# Designing a minibinder against DNA polymerase III subunit chi

A tryptophan, with its broad ring and hydrogen-bonding nitrogen, stood out on a helix of the target, the chi subunit of DNA polymerase III from Gammaproteobacteria. The site comprised this helix, rich in lysine and arginine, and nearby strands and loops. An 89-residue minibinder was varied against it.

Target sequence: MPAEAQAAQARHWFYLVPGADDERRFHTAAKLAEKAWRQGHRICICCNDEAQAQRMDDVLWSFRPDAFIPHRILADNGMTCIEPVGIQWVDPSPADWQTVIVLGAWLPGSADQFERLALIANDDPTVLQQARKQYRQLEALGITPKVHDTRKTQSR

Starting binder: LLRLLRRLFRLLAKRKISFEEFLRKARENGLSYRPVALKNTDFGEIDEDDEDGSEETNVHLMLAMAPPGTTEEEVRRVIREEEEEEAAQ

All structures and outcomes below were computed rather than measured, and remain plausible but untested predictions. Each variant was made from the best binder so far, called the reference, and compared with it. Mutations were always in the binder.

## 1. Position 43

Mutating phenylalanine 43 to glutamine left the modelled interface about as good as before. In this binder loop, the ring had occupied a pocket formed by target Trp13, Leu32, Ala36, Thr99 and Arg116. Glutamine instead hydrogen-bonded to target Gln9. Binder Glu45 gained a salt bridge to target Lys146, and these polar gains may have offset the vacated pocket and the loss of nearby backbone hydrogen bonds.

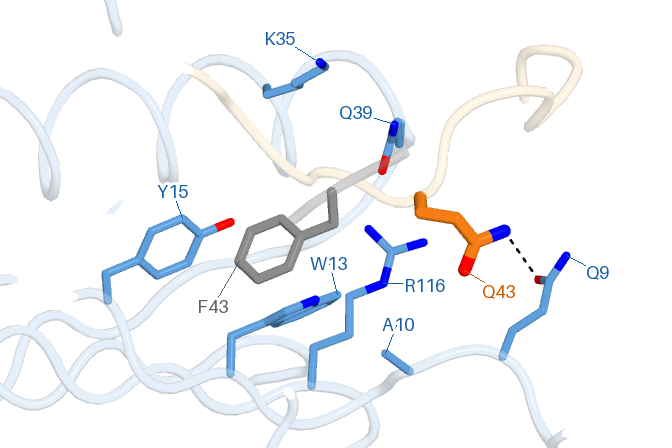
Phenylalanine 43 (gray) to glutamine (orange), with target residues including Gln9, Trp13 and Arg116 in blue. Throughout, dashed lines are the polar contacts of just the one model drawn; only those that persist from model to model count as bonds in the text.

## 2. Positions 44 and 54

Glycine 44 to aspartate, with serine 54 to histidine, roughly matched the reference in silico. Aspartate kept the loop's backbone hydrogen bond to target Tyr15 and added a salt bridge to Lys146, while histidine, in helix 3, leaned against target Arg64. The extra contacts brought no clear benefit.

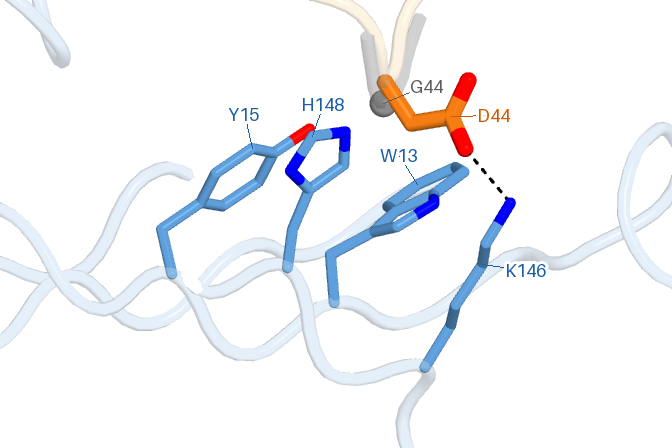
Glycine 44 to aspartate, beside target Trp13, Tyr15, Lys146 and His148.

## 3. Position 13

With alanine 13 to valine, the modelled interface improved. Alanine, in helix 1, had only grazed target Ala67 and Phe68, whereas valine rested against Asp66 and Ala67. Binder Arg15 also gained hydrogen bonds to the backbone of target Trp61 and Ala67, suggesting that the larger nonpolar group seated the helix better. This variant became the reference.

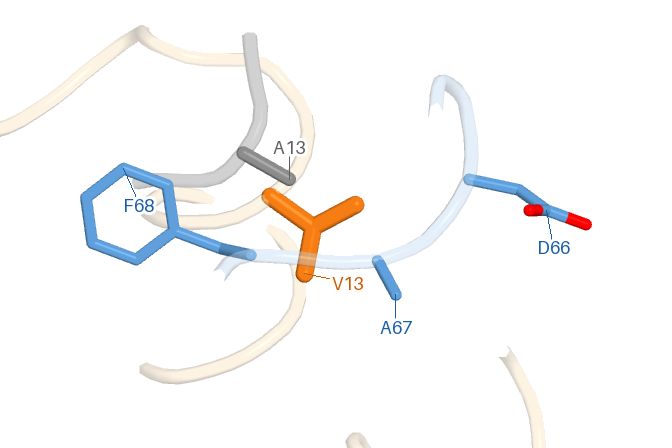
Alanine 13 to valine, beside target Asp66, Ala67 and Phe68.

## 4. Positions 44, 50, 57 and 60

A variant combining glycine 44 to phenylalanine, aspartate 50 to glutamate, threonine 57 to lysine and histidine 60 to isoleucine greatly underperformed in silico. It could not be placed reliably on the target. In the reference's helix 3, Thr57 had hydrogen-bonded to target Glu34 and Arg38, and His60 to the backbone of target Trp37. Disrupting this network was one possible cause.

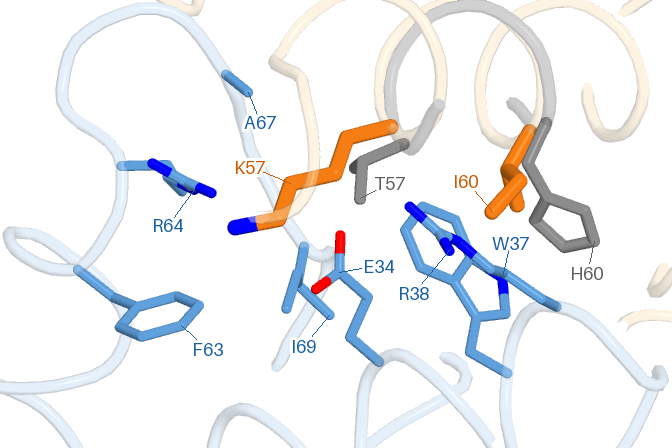
Threonine 57 to lysine and histidine 60 to isoleucine, near target Glu34, Trp37 and Arg38.

## 5. Positions 43, 53, 56 and 61

Phenylalanine 43 to tryptophan, glycine 53 to glutamine, glutamate 56 to leucine and leucine 61 to methionine together improved the modelled interface greatly. Tryptophan kept the pocket contacts, reached target Lys35, Leu117 and Ala118, and hydrogen-bonded to the backbone of Leu32, which a phenylalanine ring cannot do.

In helix 3, glutamine gained a hydrogen bond to target Arg38, while leucine and methionine preserved contacts with target Arg38 and Trp37, respectively. A better-filled pocket probably helped, although no mutation was isolated. All four were carried forward.

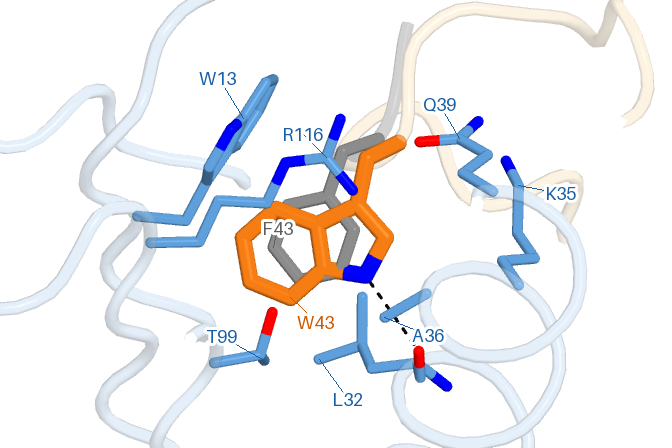
Phenylalanine 43 to tryptophan, among target Trp13, Leu32, Lys35 and Arg116.

## 6. Positions 23, 48, 52 and 54

After leucine 23 to phenylalanine, glutamate 48 to asparagine, aspartate 52 to glutamate and serine 54 to phenylalanine, the modelled interface deteriorated sharply. In helix 3, position 52 lost its salt bridge to target Arg64, and position 54 shifted from target Asp66 to Arg64 and Pro65. In helix 2, Phe23 met target Ile82 as binder Phe19 and Glu20 left it. These rearrangements apparently outweighed the asparagine's new hydrogen bond to target Lys35.

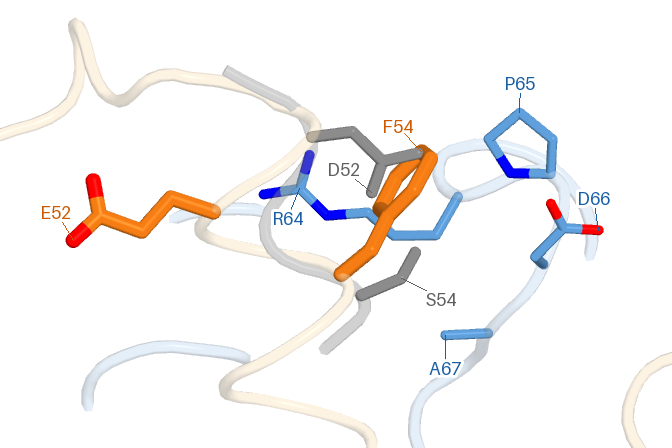
Serine 54 to phenylalanine and aspartate 52 to glutamate, beside target Arg64 through Ala67.

## 7. Positions 13 and 38

Valine 13 to glutamate, paired with leucine 38 to valine, underperformed by a wide margin in silico. Glutamate hydrogen-bonded to the backbone of target Ala67, but binder Arg15 lost its bonds to the target backbone. Binder loop residues 36 and 38 also lost their backbone pairing with target Gly40 and Arg38. Either disruption could have mattered, as could placing a negative charge near target Asp66.

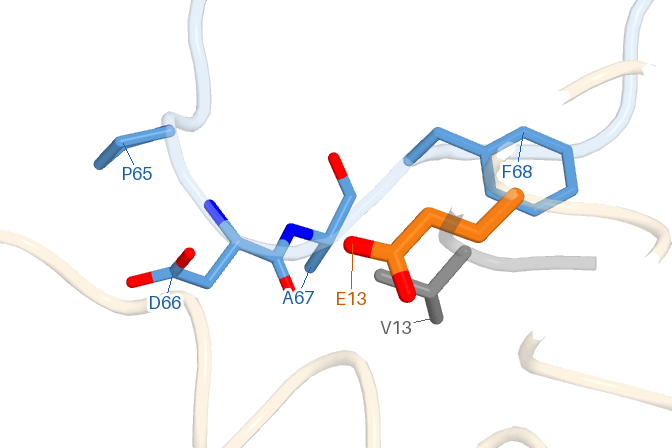
Valine 13 to glutamate, beside target Pro65 through Phe68.

## 8. Positions 43 and 57

Changing tryptophan 43 to tyrosine and threonine 57 to arginine made the modelled interface deteriorate severely. No dependable arrangement of the complex emerged. Tyrosine may have fitted the pocket less well, or the long, positive arginine may have been unwelcome beside target Arg38, where threonine had hydrogen-bonded.

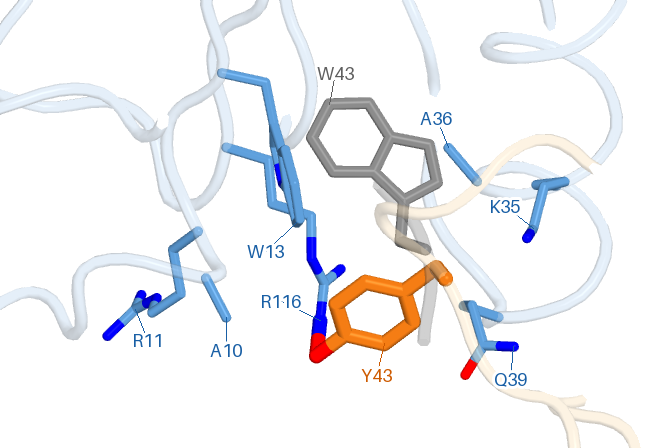
Tryptophan 43 to tyrosine, with target Trp13, Lys35, Ala36 and Arg116.

## 9. Positions 44, 45, 47 and 56

The combination of glycine 44 to tryptophan, glutamate 45 to tyrosine, aspartate 47 to tryptophan and leucine 56 to glutamate underperformed heavily in silico. Its placement was too uncertain to assign contacts. Binder Glu45 had formed a salt bridge with target Lys146, and Leu56 had lain against target Arg38. The aromatic rings may have crowded the loop while removing charges suited to the target's lysines.

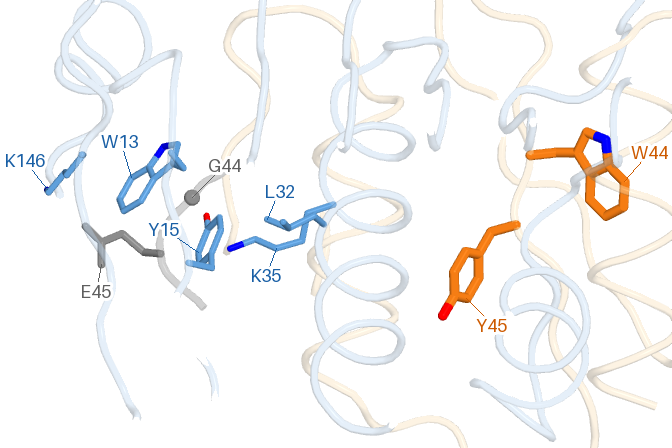
Glycine 44 to tryptophan and glutamate 45 to tyrosine, overlaid on the reference pose near target Tyr15, Lys35 and Lys146.

## 10. Positions 15 and 51

With arginine 15 to glutamine and glutamate 51 to isoleucine, the modelled interface deteriorated. Arginine, in the loop after helix 1, had hydrogen-bonded to the target backbone and lain against Trp61 and Phe68. The shorter glutamine kept only the Trp61 contact. Position 51 merely brushed target Arg64 before and after, so losing arginine seemed the likelier cause.

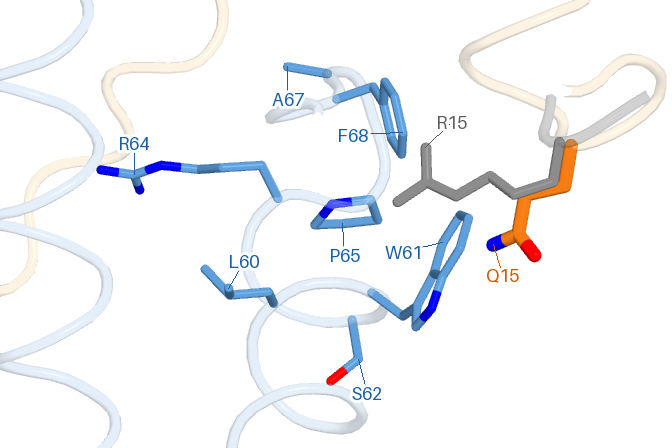
Arginine 15 to glutamine, near target Trp61, Ala67 and Phe68.

## 11. Position 41

The single mutation threonine 41 to isoleucine underperformed in silico. This loop position lost its backbone hydrogen bond to target Gln39, and binder Arg15 lost its bond to target Ala67. Because isoleucine offers the same backbone groups, it probably acted by shifting the loop.

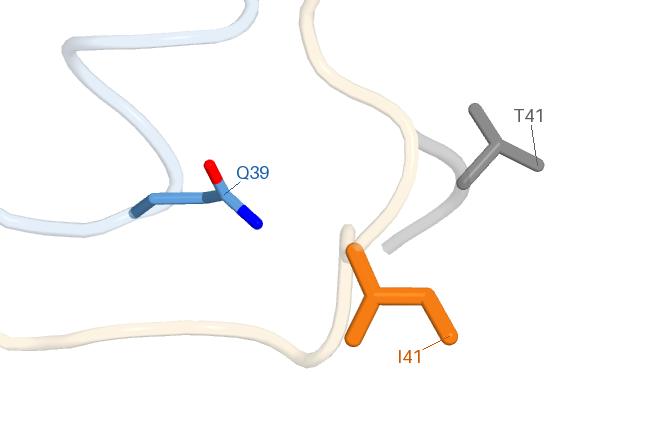
Threonine 41 to isoleucine beside target Gln39, with the old binder overlaid on the new pose.

## 12. Positions 36 and 44

Valine 36 to glutamine and glycine 44 to methionine caused the modelled interface to deteriorate. Position 36 lost its backbone pairing with target Gly40. Methionine reached target Trp13 and Leu32, but binder Trp43 lost its packing and hydrogen bond with Leu32. The neighbouring loop residues may have competed for the same space.

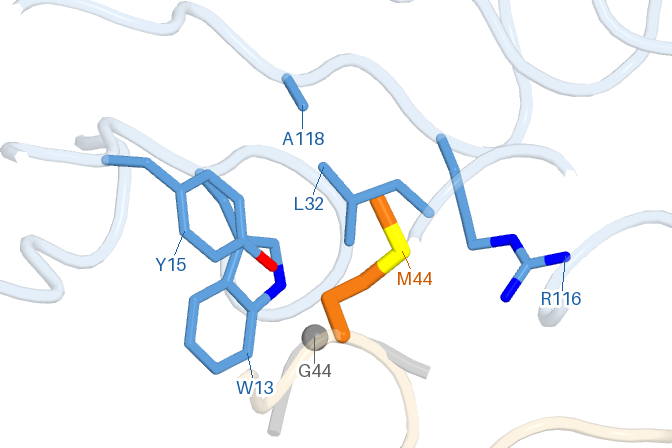
Glycine 44 to methionine, near target Trp13, Tyr15 and Leu32.

## 13. Positions 15, 33, 56 and 60

Carrying arginine 15 to leucine, tyrosine 33 to phenylalanine, leucine 56 to aspartate and histidine 60 to phenylalanine, this variant markedly underperformed in silico. Position 15 lost its hold on the target backbone, and positions 33 and 60 lost their hydrogen bonds to target Trp37. Aspartate still touched target Arg38. Removing hydrogen-bonding groups probably accounted for much of the large decline.

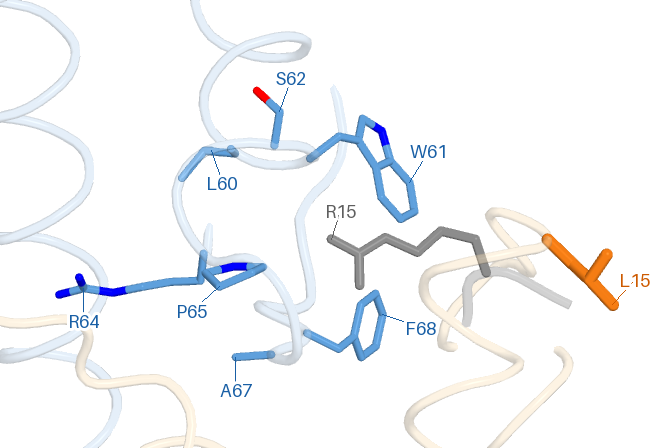
Arginine 15 to leucine, near target Trp61, Ala67 and Phe68.

## 14. Positions 35 and 54

Proline 35 to arginine, with serine 54 to valine, outperformed the reference in silico. Proline had scarcely reached the target from its loop, whereas arginine hydrogen-bonded to target Gln98 and the backbone of Gly40. Valine kept serine's contact with target Asp66. The new polar links plausibly helped, though the mutations were not tested separately. Both entered the reference.

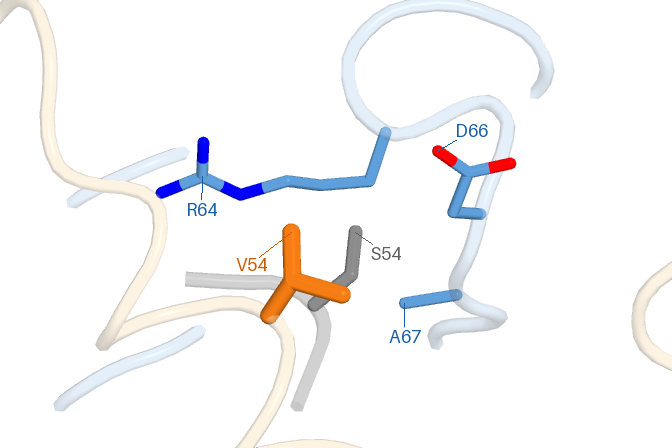
Serine 54 to valine, beside target Arg64, Asp66 and Ala67.

## 15. Positions 43, 53, 58 and 61

Following tryptophan 43 to phenylalanine, glutamine 53 to glycine, asparagine 58 to glutamine and methionine 61 to leucine, the modelled interface deteriorated greatly. Three mutations restored starting residues, giving up hydrogen bonds to target Leu32 and Arg38 and contact with Pro70. Position 58 in helix 3 also lost its bond to the backbone of target Asp66, so the reversions could not take all the blame with certainty.

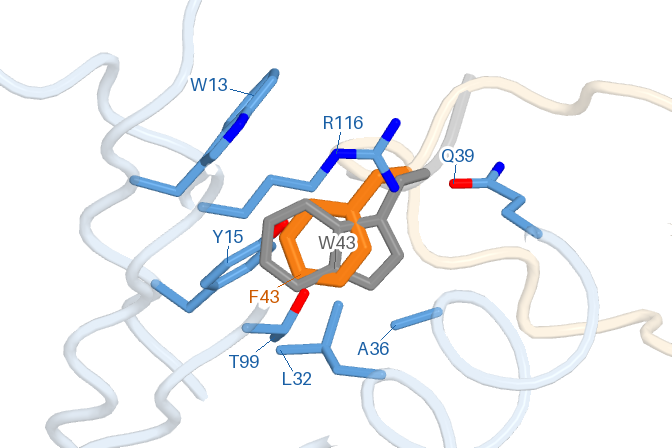
Tryptophan 43 to phenylalanine, among target Trp13, Leu32, Ala36 and Arg116.

## 16. Position 41

Threonine 41 to isoleucine, repeated on the updated reference, underperformed drastically in silico. Threonine's backbone had bonded to target Gln39, but the variant found no trustworthy placement. Contacts therefore could not explain why the penalty was larger this time.

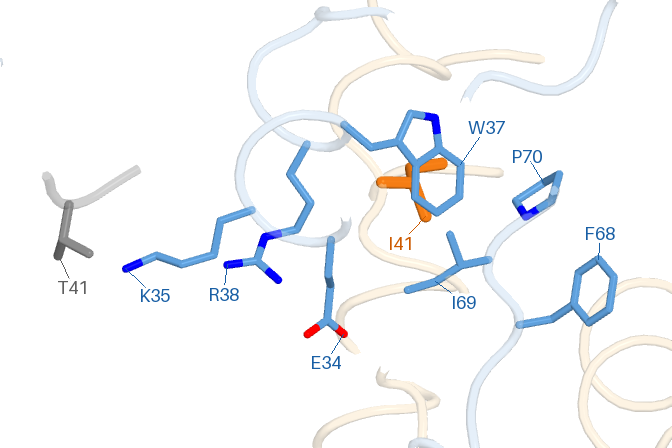
The threonine 41 to isoleucine variant overlaid on the reference pose, with target Lys35, Trp37, Arg38 and Phe68.

## 17. Position 41

Threonine 41 to glutamate performed on a par with the reference in silico and was not retained. The backbone hydrogen bond to target Gln39 survived, although binder His60 lost a bond to target Trp37. Alongside the isoleucine results, this suggested that a polar side chain helped preserve the loop's path.

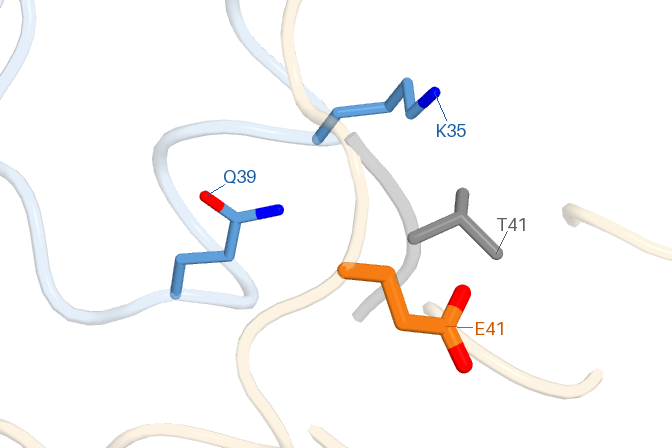
Threonine 41 to glutamate, near target Lys35 and Gln39.

## What the predictions favored

Variant 14 was the best overall and far outperformed the starting binder in silico. It carried Val13, Arg35, Trp43, Gln53, Val54, Leu56 and Met61, and its interface was predicted with confidence.

Final binder: LLRLLRRLFRLLVKRKISFEEFLRKARENGLSYRRVALKNTDWGEIDEDDEDQVELTNVHMMLAMAPPGTTEEEVRRVIREEEEEEAAQ

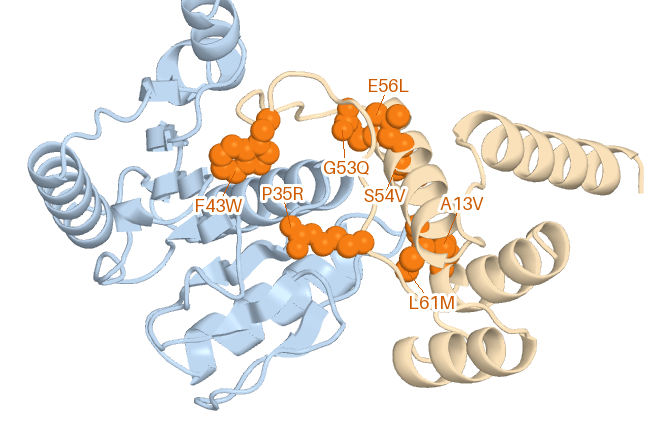
The final complex, with the target pale blue, the binder pale orange and side chains changed from the start as orange spheres.

In the binder's long loop, the predictions favored tryptophan at 43, filling the pocket beside target Leu32, with arginine at 35, a polar residue at 41 and intact backbone hydrogen bonds. Against the target segment from Trp61 to Phe68, they favored a compact nonpolar valine at binder position 13 and a long hydrogen-bond donor, arginine, at 15. Around target Trp37 and Arg38, the preferred binder combined hydrogen bonds from Tyr33, Gln53, Thr57 and His60 with nonpolar contact from Leu56 and Met61.

The predictions disfavored isoleucine at 41, as well as variants with glutamate at 13, bulky hydrophobic residues at 44, long positive side chains at 57 or nonpolar replacements at 15, 33 and 60. Apart from valine at 13 and the results at 41, these preferences rested on grouped mutations and remained inferences.